# An antibody Fv against an Ole e 1 family protein

The starting design is an antibody Fv modelled against loops and strands of its target, a Pollen Ole e 1 allergen and extensin family protein from Brassicaceae. All structures and binding outcomes here are computed, and none comes from an assay.

Target: MLKPNVFLLYMFLIIASLYSISHSLSLLGFQINIRGIVRCSLTGDPNAPPVSGSVVNLVCANETTNLSGVLTDPTGAFNFTLKFSDTLLYDPSYCVVEANLPAGNCSLSPPNGTLTATVKLVNVFVTSALVTLNCITGPFVQN

Starting design: VH: QVQLQQSGAELVKPGASVKLSCKASGYTFTSYLIYWVKQRPGQGLEWIGEIGPKRGFTNFNEKFKSKATLTVDKSSSTAYMQLSSLTSEDSAVYYCTRGIPLIYWGQGTLVTVSA VL: DIQMTQSPASLSVSVGETVTITCRASENVMKLLAWYQQKQGKSPQLLVYAALLLGDGVPSRFSGSGSGTQYSLKINSLQSEDFGSYYCQHSVELPLTFGGGTKLEIK

The predicted pose of the binder on its target:
């Protein structure tokens, strides 16, 4: 049906389109990045070792998260990337990030099974097609 | 197309309550916050509060926290705002809006509080 | 709460003139600032979002600028349909607050 070279070209084009989230966004393109590090401490000790493999969820306005959880990497780091055509812009103080413990090499067990960190907006980048909100978390602590 | 259809004008007496409605269409109702905005005649705009239609969470401007109650009916894609203990200061046009920036606005509901 | 101070409160201008309206925030709003136009008896309509970006269908004679606490809306070559009231609004935190408005009138 297709020649081998054309088939490979189609496969590369399909793979490229899967890597680019092609969405017919109107003029309101918003991206929110939330980054942080989970450490093995109930009190937010910045010198505590990082926790790899913790499930991290975003929870806003006391609702259960609207996002699938992400896992922390070997440095304890995580990143949420959220894309919206009509961005719901919150004061970051109404969102928290919850990280599950125990996880990885961290055997600590907070009462509700999670540590919680606040979210703070750090900067905003504006381009002709996209508004990017960059946020960081504070220290993760037990509730 | 996205539309927010608000209930009709209200003439009410001081001390009474009124419940305003905002019927949404043209989009997935549970995916976006609904905001409420007050505009007194010849004056500016005030944000009253917001409601998440999926689970009913709310946030309020402290000025309106004891004045306004926000609810939704997911089955009818309708948001409601009840205003209580009405005074002449509550005479205004009230808008519902969707999302930030506030692109989609209802047509407004005039509330007149008169003895 | 972040206060938004808008100036001038009113302007009397002629068609074809260039107008600049300013909005000062009491705190850094990080370009999360919108401009709305409201014509008599109508709902507000979005003009500018994120301080700089035009809403869909908004004429290019409108432009937004600013950062930090200082923002401006510029209208080049005013048209008769541009008369009405203009409001700024920040969305960096709750509560969302609006400027006091600028009424743009025919001279």
């Amino acid at each position: 049906m297709l020649k081998p070279n054309v088939f490979l070209l189609y496969m590369f084009l399909i793979i490229a389109s899967l890597y680019s989230i092609s969405h017919s966004l109107s003029l309101l393109g918003f991206q929110i990045n939330i980054r942080g590090i989970v450490r093995c401490s109930l009190t937010g000790d910045p010198n505590a070792p990082p926790v790899s493999g913790s499930v991290v969820n975003l929870v806003c306005a006391n609702e259960t998260t609207n996002l699938s959880g992400v896992l922390t990497d070997p440095t304890g780091a995580f990143n949420f990337t959220l894309k919206f055509s009509d961005t719901l812009l919150y004061d970051p103080s109404y969102c928290v990030v919850e990280a599950n413990l125990p996880a990885g090499n961290c055997s600590l067990s907070p009462p509700n099974g999670t540590l919680t960190a606040t979210v703070k907006l750090v900067n905003v980048f504006v381009t002709s097609a996209l508004v990017t909100l960059n946020c960081i978390t504070g220290p993760f602590v037990q509730n | 197309q996205v539309q927010l259809q608000q209930s009709g004008a209200e003439l009410v007496k001081p001390g009474a309550s009124v419940k305003l409605s905002c019927k949404a269409s043209g989009y997935t109702f549970t995916s976006y916050l609904i905001y409420w905005v007050k505009q007194r005649p010849g004056q500016g705009l005030e944000w009253i509060g917001e409601i998440g239609p999926k689970r009913g969470f709310t946030n309020f401007n402290e000025k309106f926290k004891s004045k306004a109650t926000l609810t939704v009916d997911k089955s009818s894609s309708t948001a409601y705002m009840q205003l209580s203990s009405l005074t002449s200061e509550d005479s205004a046009v009230y808008y519902c809006t969707r999302g930030i920036p506030l692109i989609y606005w209802g047509q407004g509901t005039l509330v007149t509080v008169s003895a | 709460d972040i206060q938004m101070t808008q100036s001038p409160a009113s302007l009397s201008v002629s068609v074809g003139e260039t107008v600049t309206i300013t909005c000062r925030a009491s705190e850094n709003v990080m370009k999360l600032l919108a401009w709305y136009q409201q014509k008599q008896g109508k709902s507000p309509q979005l003009l500018v979002y994120a301080a700089l970006l035009l809403g869909d269908g908004v004429p290019s004679r409108f432009s937004g600028s600013g950062s930090g606490t200082q923002y401006s809306l510029k209208i080049n070559s005013l048209q008769s349909e541009d008369f009405g009231s203009y409001y700024c609004q920040h969305s960096v935190e709750l509560p969302l607050t609006f400027g006091g408005g600028t009424k743009l009138e025919i001279k």

H: and L: mark the binder's heavy and light chains, each numbered sequentially; unprefixed residues belong to the target.

The heavy chain meets acidic loops, with H:Arg98 forming a salt bridge to Asp86 and H:Arg55 lying against Glu63. The light chain covers a hydrophobic strand bearing Leu121, Val122, Val124 and Val126. Each variant is made from, and compared with, the best design so far.

## 1. What do H:K54R and L:M30L do?

Result: Computed binding goes down sharply. Beforehand, L:Met30 rests on Leu121 and Val122, while H:Lys54 has no stable contact. The variant cannot be placed reliably, so contacts do not explain the cost of these conservative mutations.

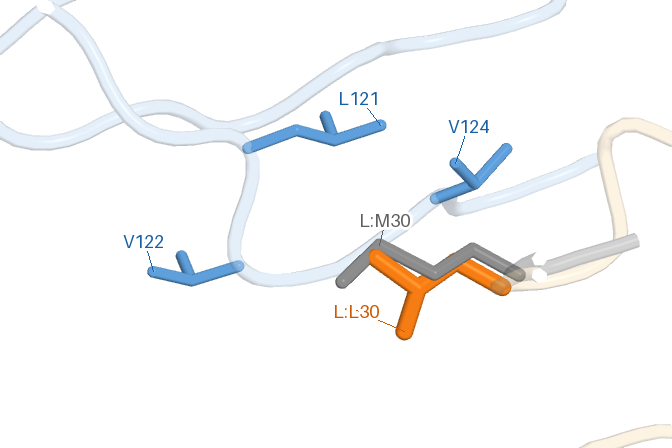
L:M30L beside Leu121, Val122 and Val124, with the old side chain gray, the new one orange and target residues blue. These views use one predicted model apiece and draw its polar contacts as dashes; the discussion ignores those that don't recur across predictions.

## 2. How do H:F57L, H:G99Y, L:L32G and L:S91N fare?

Result: Computed binding falls steeply, and the pose is uncertain. H:Phe57 originally lies on Ala61 and L:Leu32 on Val124; the other two positions lack steady contacts. Glycine removes a hydrophobic side chain and tyrosine may crowd CDR-H3, but neither effect is isolated.

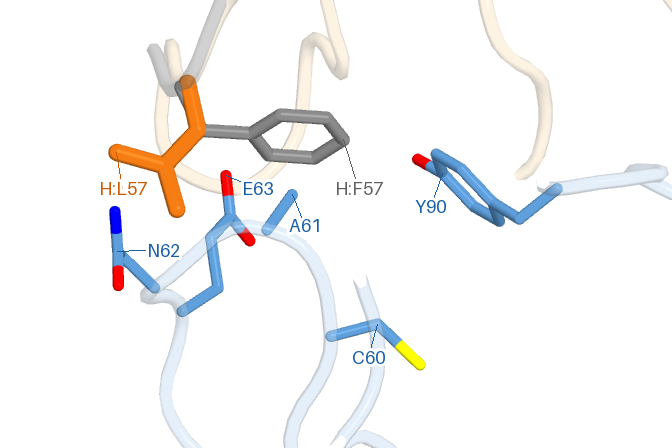
H:F57L overlaid on the earlier pose, near Ala61, Asn62 and Glu63.

## 3. What if H:F57I accompanies L:M30L?

Result: Computed binding goes down. Branched side chains replace the ring on Ala61 and the flexible methionine on Leu121 and Val122. Without a dependable pose, the cause stays open.

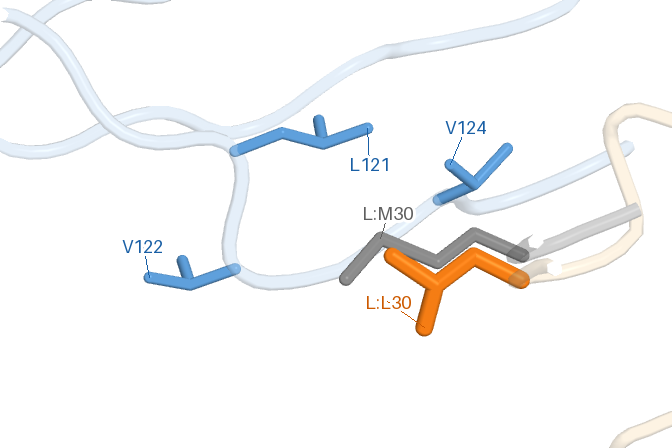
L:M30L with Leu121, Val122 and Val124.

## 4. What follows from H:R55Y, H:G99M, L:L52P and L:S91G?

Result: Computed binding goes far down, with no trustworthy pose. The mutations replace H:Arg55, which touches Glu63 and hydrogen-bonds to Thr64, and L:Leu52, which lies on Val126. Losing a positive charge near glutamate, or constraining CDR-L2 with proline, could contribute.

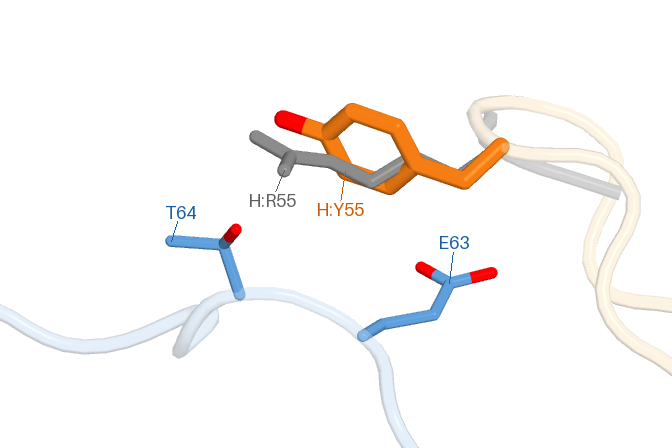
H:R55Y overlaid on the earlier pose, beside Glu63 and Thr64.

## 5. What about L:L32F with L:G55L?

Result: Computed binding drops heavily. In the starting design, L:Leu32 sits on Val124 and L:Gly55 only grazes Leu27. The larger replacements may not fit, though the variant's placement is too uncertain to tell.

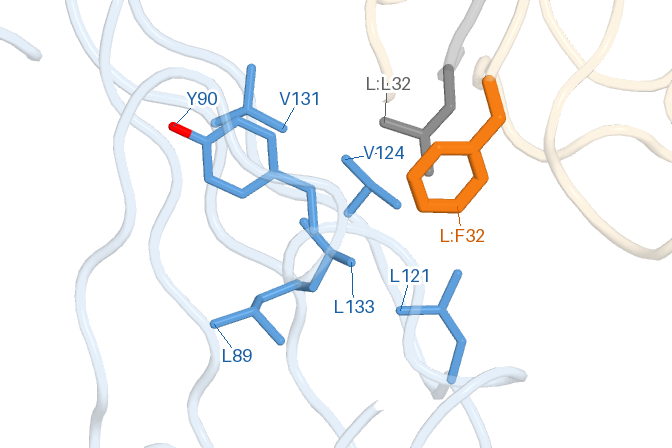
L:L32F among Leu89, Tyr90, Leu121 and Val124.

## 6. Do H:Y32T and H:R55K make a difference?

Result: Computed binding is about unchanged, so the starting design remains the best design so far. H:Thr32 loses the tyrosine's contact with Asp86, and H:Lys55 keeps Glu63 but lacks the hydrogen bond to Thr64. As the pose shifts, L:Met30 gains Val124 and L:Leu94 leaves Tyr94.

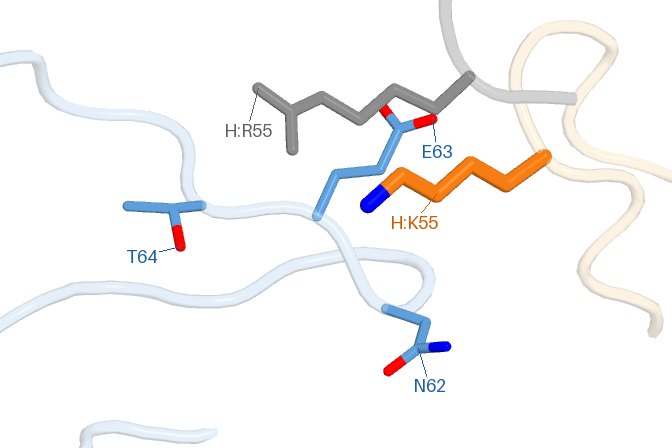
H:R55K near Asn62, Glu63 and Thr64.

## 7. What happens with H:G52I and H:I100R?

Result: Computed binding goes up, and both mutations are carried forward. H:Ile52 nestles against Tyr90 and Tyr94, where glycine had no lasting contact. H:Arg100 trades the isoleucine's backbone hydrogen bond with Thr87 for a salt bridge to Asp91.

The pose moves: H:Lys54 pairs with Glu63 and H:Phe57 reaches Asn62, although L:Leu94 loses Tyr94 and H:Glu50 nears the like-charged Asp91. Added packing and charge pairing probably outweigh those costs, but neither mutation can be credited alone.

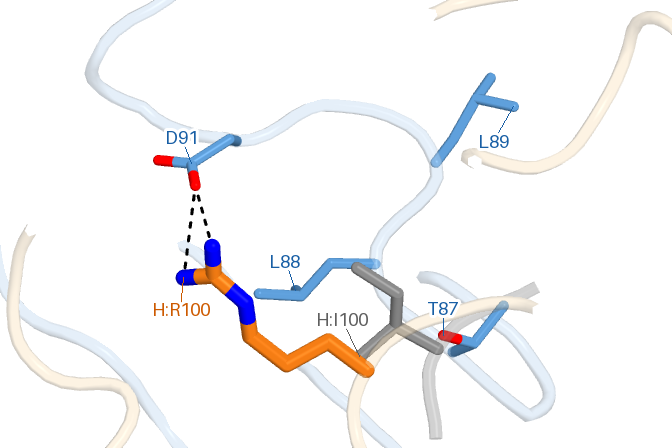
H:I100R with Thr87, Leu88, Leu89 and Asp91.

## 8. Where do H:R98Y and H:G99D lead?

Result: Computed binding goes down. H:Tyr98 gives up the salt bridge to Asp86, while H:Asp99 merely brushes Thr87, Leu88 and Leu89. Removing a positive charge and adding a negative one likely suits this acidic loop poorly.

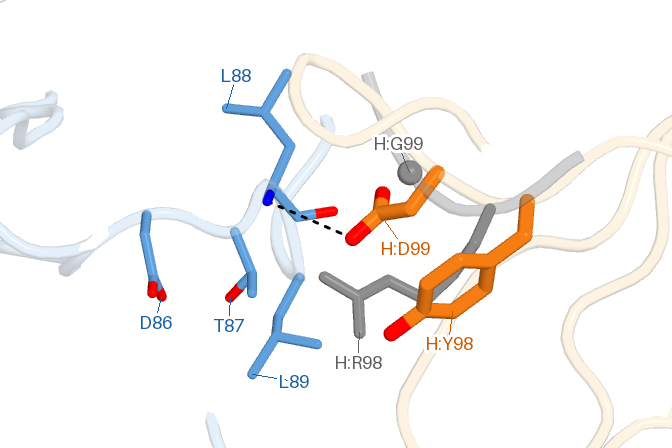
H:R98Y and H:G99D by Asp86, Thr87, Leu88 and Leu89.

## 9. What comes of H:Y32R, H:R55K, H:R100P and L:Y49H?

Result: Computed binding declines. In a shifted pose, H:Pro100 touches Tyr90 but cannot replace the salt bridge to Asp91. H:Arg32 loses the packing on Thr87, L:His49 keeps Leu28 but loses Phe30, and H:Lys55 stays on Glu63. The missing charge pair is one plausible cause.

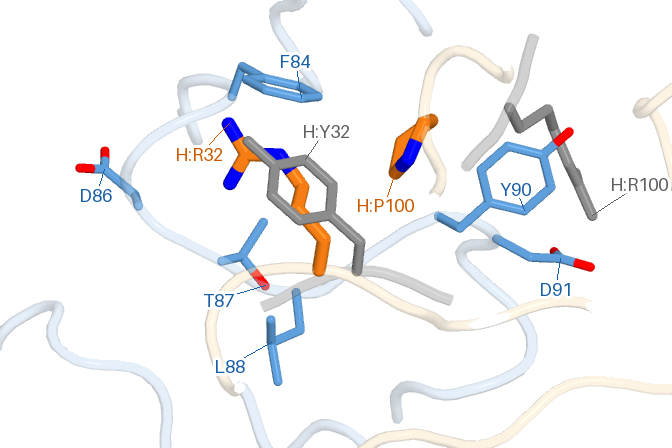
H:Y32R and H:R100P near Phe84, Thr87, Tyr90 and Asp91.

## 10. How do H:K54R, H:F57I, L:L52K and L:L94K combine?

Result: Computed binding goes up, making this the best design so far. Where leucine hardly reached the target, L:Lys94 forms a salt bridge with Asp91 and hydrogen-bonds to Ser93 and Tyr94. H:Ile57 keeps Ala61 and exchanges Asn62 for Tyr94, which H:Asn59 releases. H:Arg54 preserves the Glu63 salt bridge, and L:Lys52 still lies on Val126.

The new polar contacts may explain the gain, though no variant isolates them. H:K54R and H:F57I also appeared in variants that lost ground, so context seems to matter.

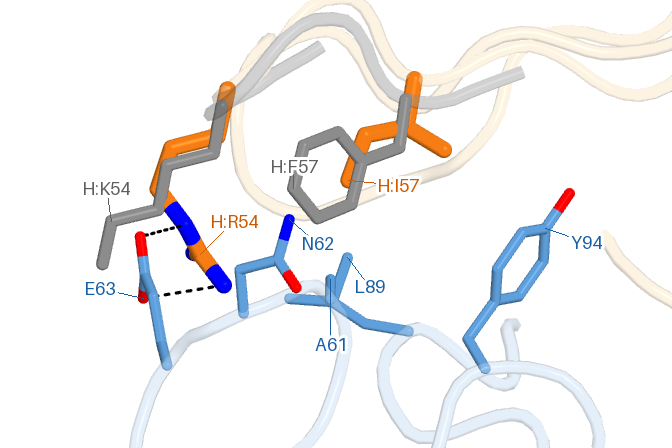
H:F57I and H:K54R with Ala61, Asn62, Glu63 and Tyr94.

## 11. What is the effect of H:I34M and H:P101L?

Result: Computed binding holds roughly level, and the pair is not kept. Neither H:Ile34 nor its replacement steadily touches the target. H:Leu101 covers Phe30 as proline did, suggesting either nonpolar residue serves. Elsewhere, H:Ile57 loses Tyr94.

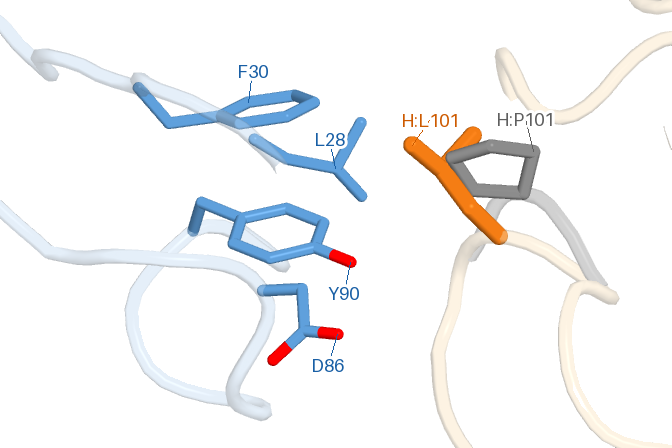
H:P101L near Leu28, Phe30, Asp86 and Tyr90.

## 12. And H:S31D with H:P101L?

Result: Computed binding barely moves, and neither mutation is retained. H:Asp31 makes a backbone hydrogen bond to Leu88, and H:Leu101 touches Asp86 as well as Phe30. Losses may offset these gains, as H:Leu33 leaves Leu89 and L:Leu53 leaves Ser128.

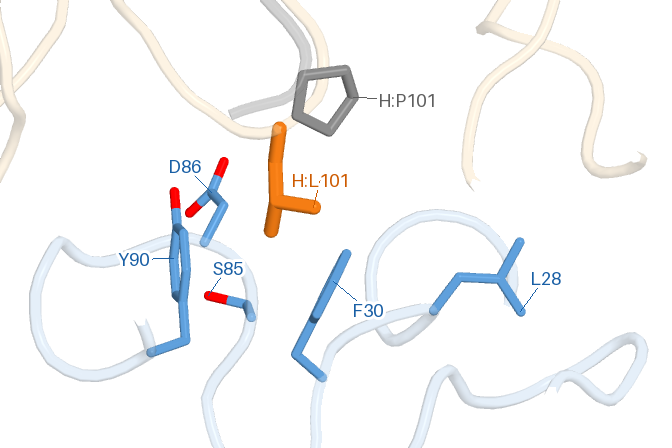
H:P101L beside Phe30, Ser85 and Asp86.

## 13. What does pairing H:I34M with L:M30L do?

Result: Computed binding stays about the same, leaving variant 10 in place. L:Leu30 holds only Leu121, whereas methionine also reached Val122 and Val124. H:Met34 has no stable contact. Leucine appears tolerable here, so the drops in variants 1 and 3 do not show that methionine is essential.

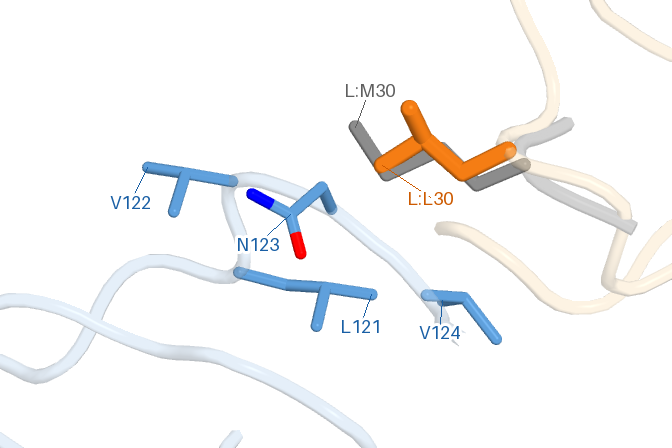
L:M30L along Leu121, Val122, Asn123 and Val124.

## 14. How do H:Y32K, L:Y49R, L:D56T and L:V92L turn out?

Result: Computed binding goes down. H:Lys32 swaps packing on Thr87 for a salt bridge to Asp86, and L:Arg49 hydrogen-bonds to the Gly29 backbone. The other two mutations add no contact, and L:Met30 loses Val122. Placing arginine among leucine and valine neighbours may cost more than the new bonds return.

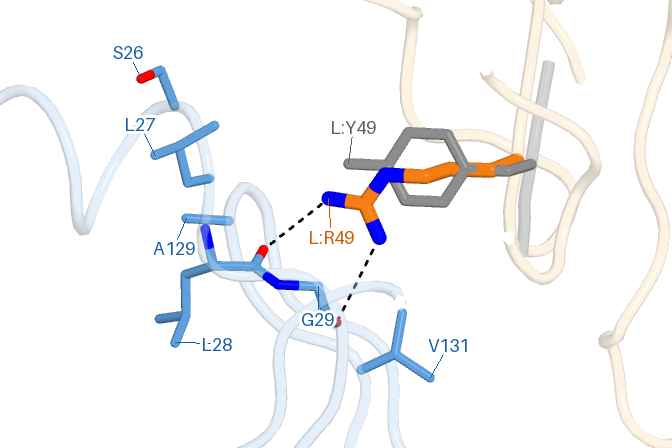
L:Y49R among Leu27, Leu28, Gly29 and Val131.

## 15. What do H:E50W and L:Y49L bring?

Result: Computed binding goes down by a wide margin. H:Trp50 removes the like charge near Asp91 and still touches Tyr94, but loses the hydrogen bond to it. The pose shifts, with L:Leu49 meeting Leu25 where tyrosine had skimmed Ser26 to Leu28 and Val131. Meanwhile H:Ile57 loses Tyr94, L:Lys31 loses Val126 and L:Ala50 loses Val131. This wider disruption may explain the drop.

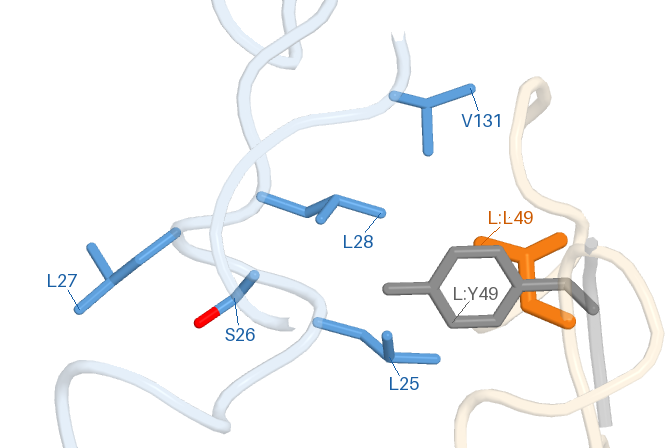
L:Y49L near Leu25, Leu27, Leu28 and Val131.

## Which design comes out best?

Variant 10 does, with predicted binding far above the start and an interface modelled with moderate confidence. It carries H:G52I, H:K54R, H:F57I, H:I100R, L:L52K and L:L94K.

Final design: VH: QVQLQQSGAELVKPGASVKLSCKASGYTFTSYLIYWVKQRPGQGLEWIGEIIPRRGITNFNEKFKSKATLTVDKSSSTAYMQLSSLTSEDSAVYYCTRGRPLIYWGQGTLVTVSA VL: DIQMTQSPASLSVSVGETVTITCRASENVMKLLAWYQQKQGKSPQLLVYAAKLLGDGVPSRFSGSGSGTQYSLKINSLQSEDFGSYYCQHSVEKPLTFGGGTKLEIK

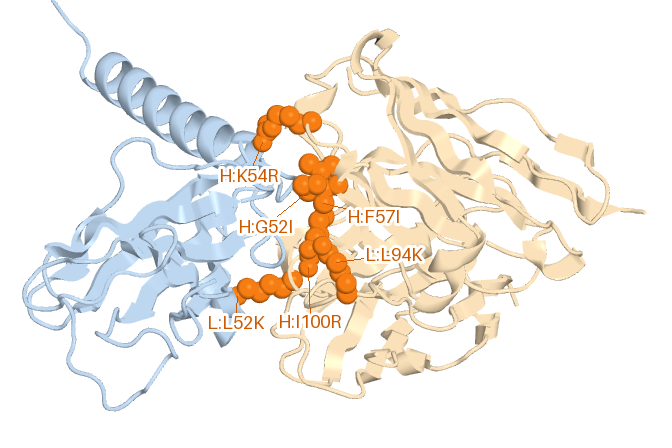
The final complex, with the target pale blue, the binder pale orange and side chains that differ from the start as orange spheres.

## What does this target want from a binder?

The predictions favor positive side chains facing the acidic loops: H:Arg100 and L:Lys94 at Asp91, and H:Arg54 and H:Arg55 at Glu63. They also favor nonpolar packing, with H:Ile52 and H:Ile57 on Tyr94, proline or leucine at H:101 on Phe30, and L:Met30, L:Leu32, L:Ala50 and L:Leu53 along the strand from Leu121 to Val126.

They disfavor combinations that remove H:Arg98 or H:Arg100, put bulk or negative charge at H:Gly99, resize L:Leu32, replace L:Tyr49 or introduce tryptophan at H:Glu50. Every variant changes several residues, so these preferences are inferences from combinations.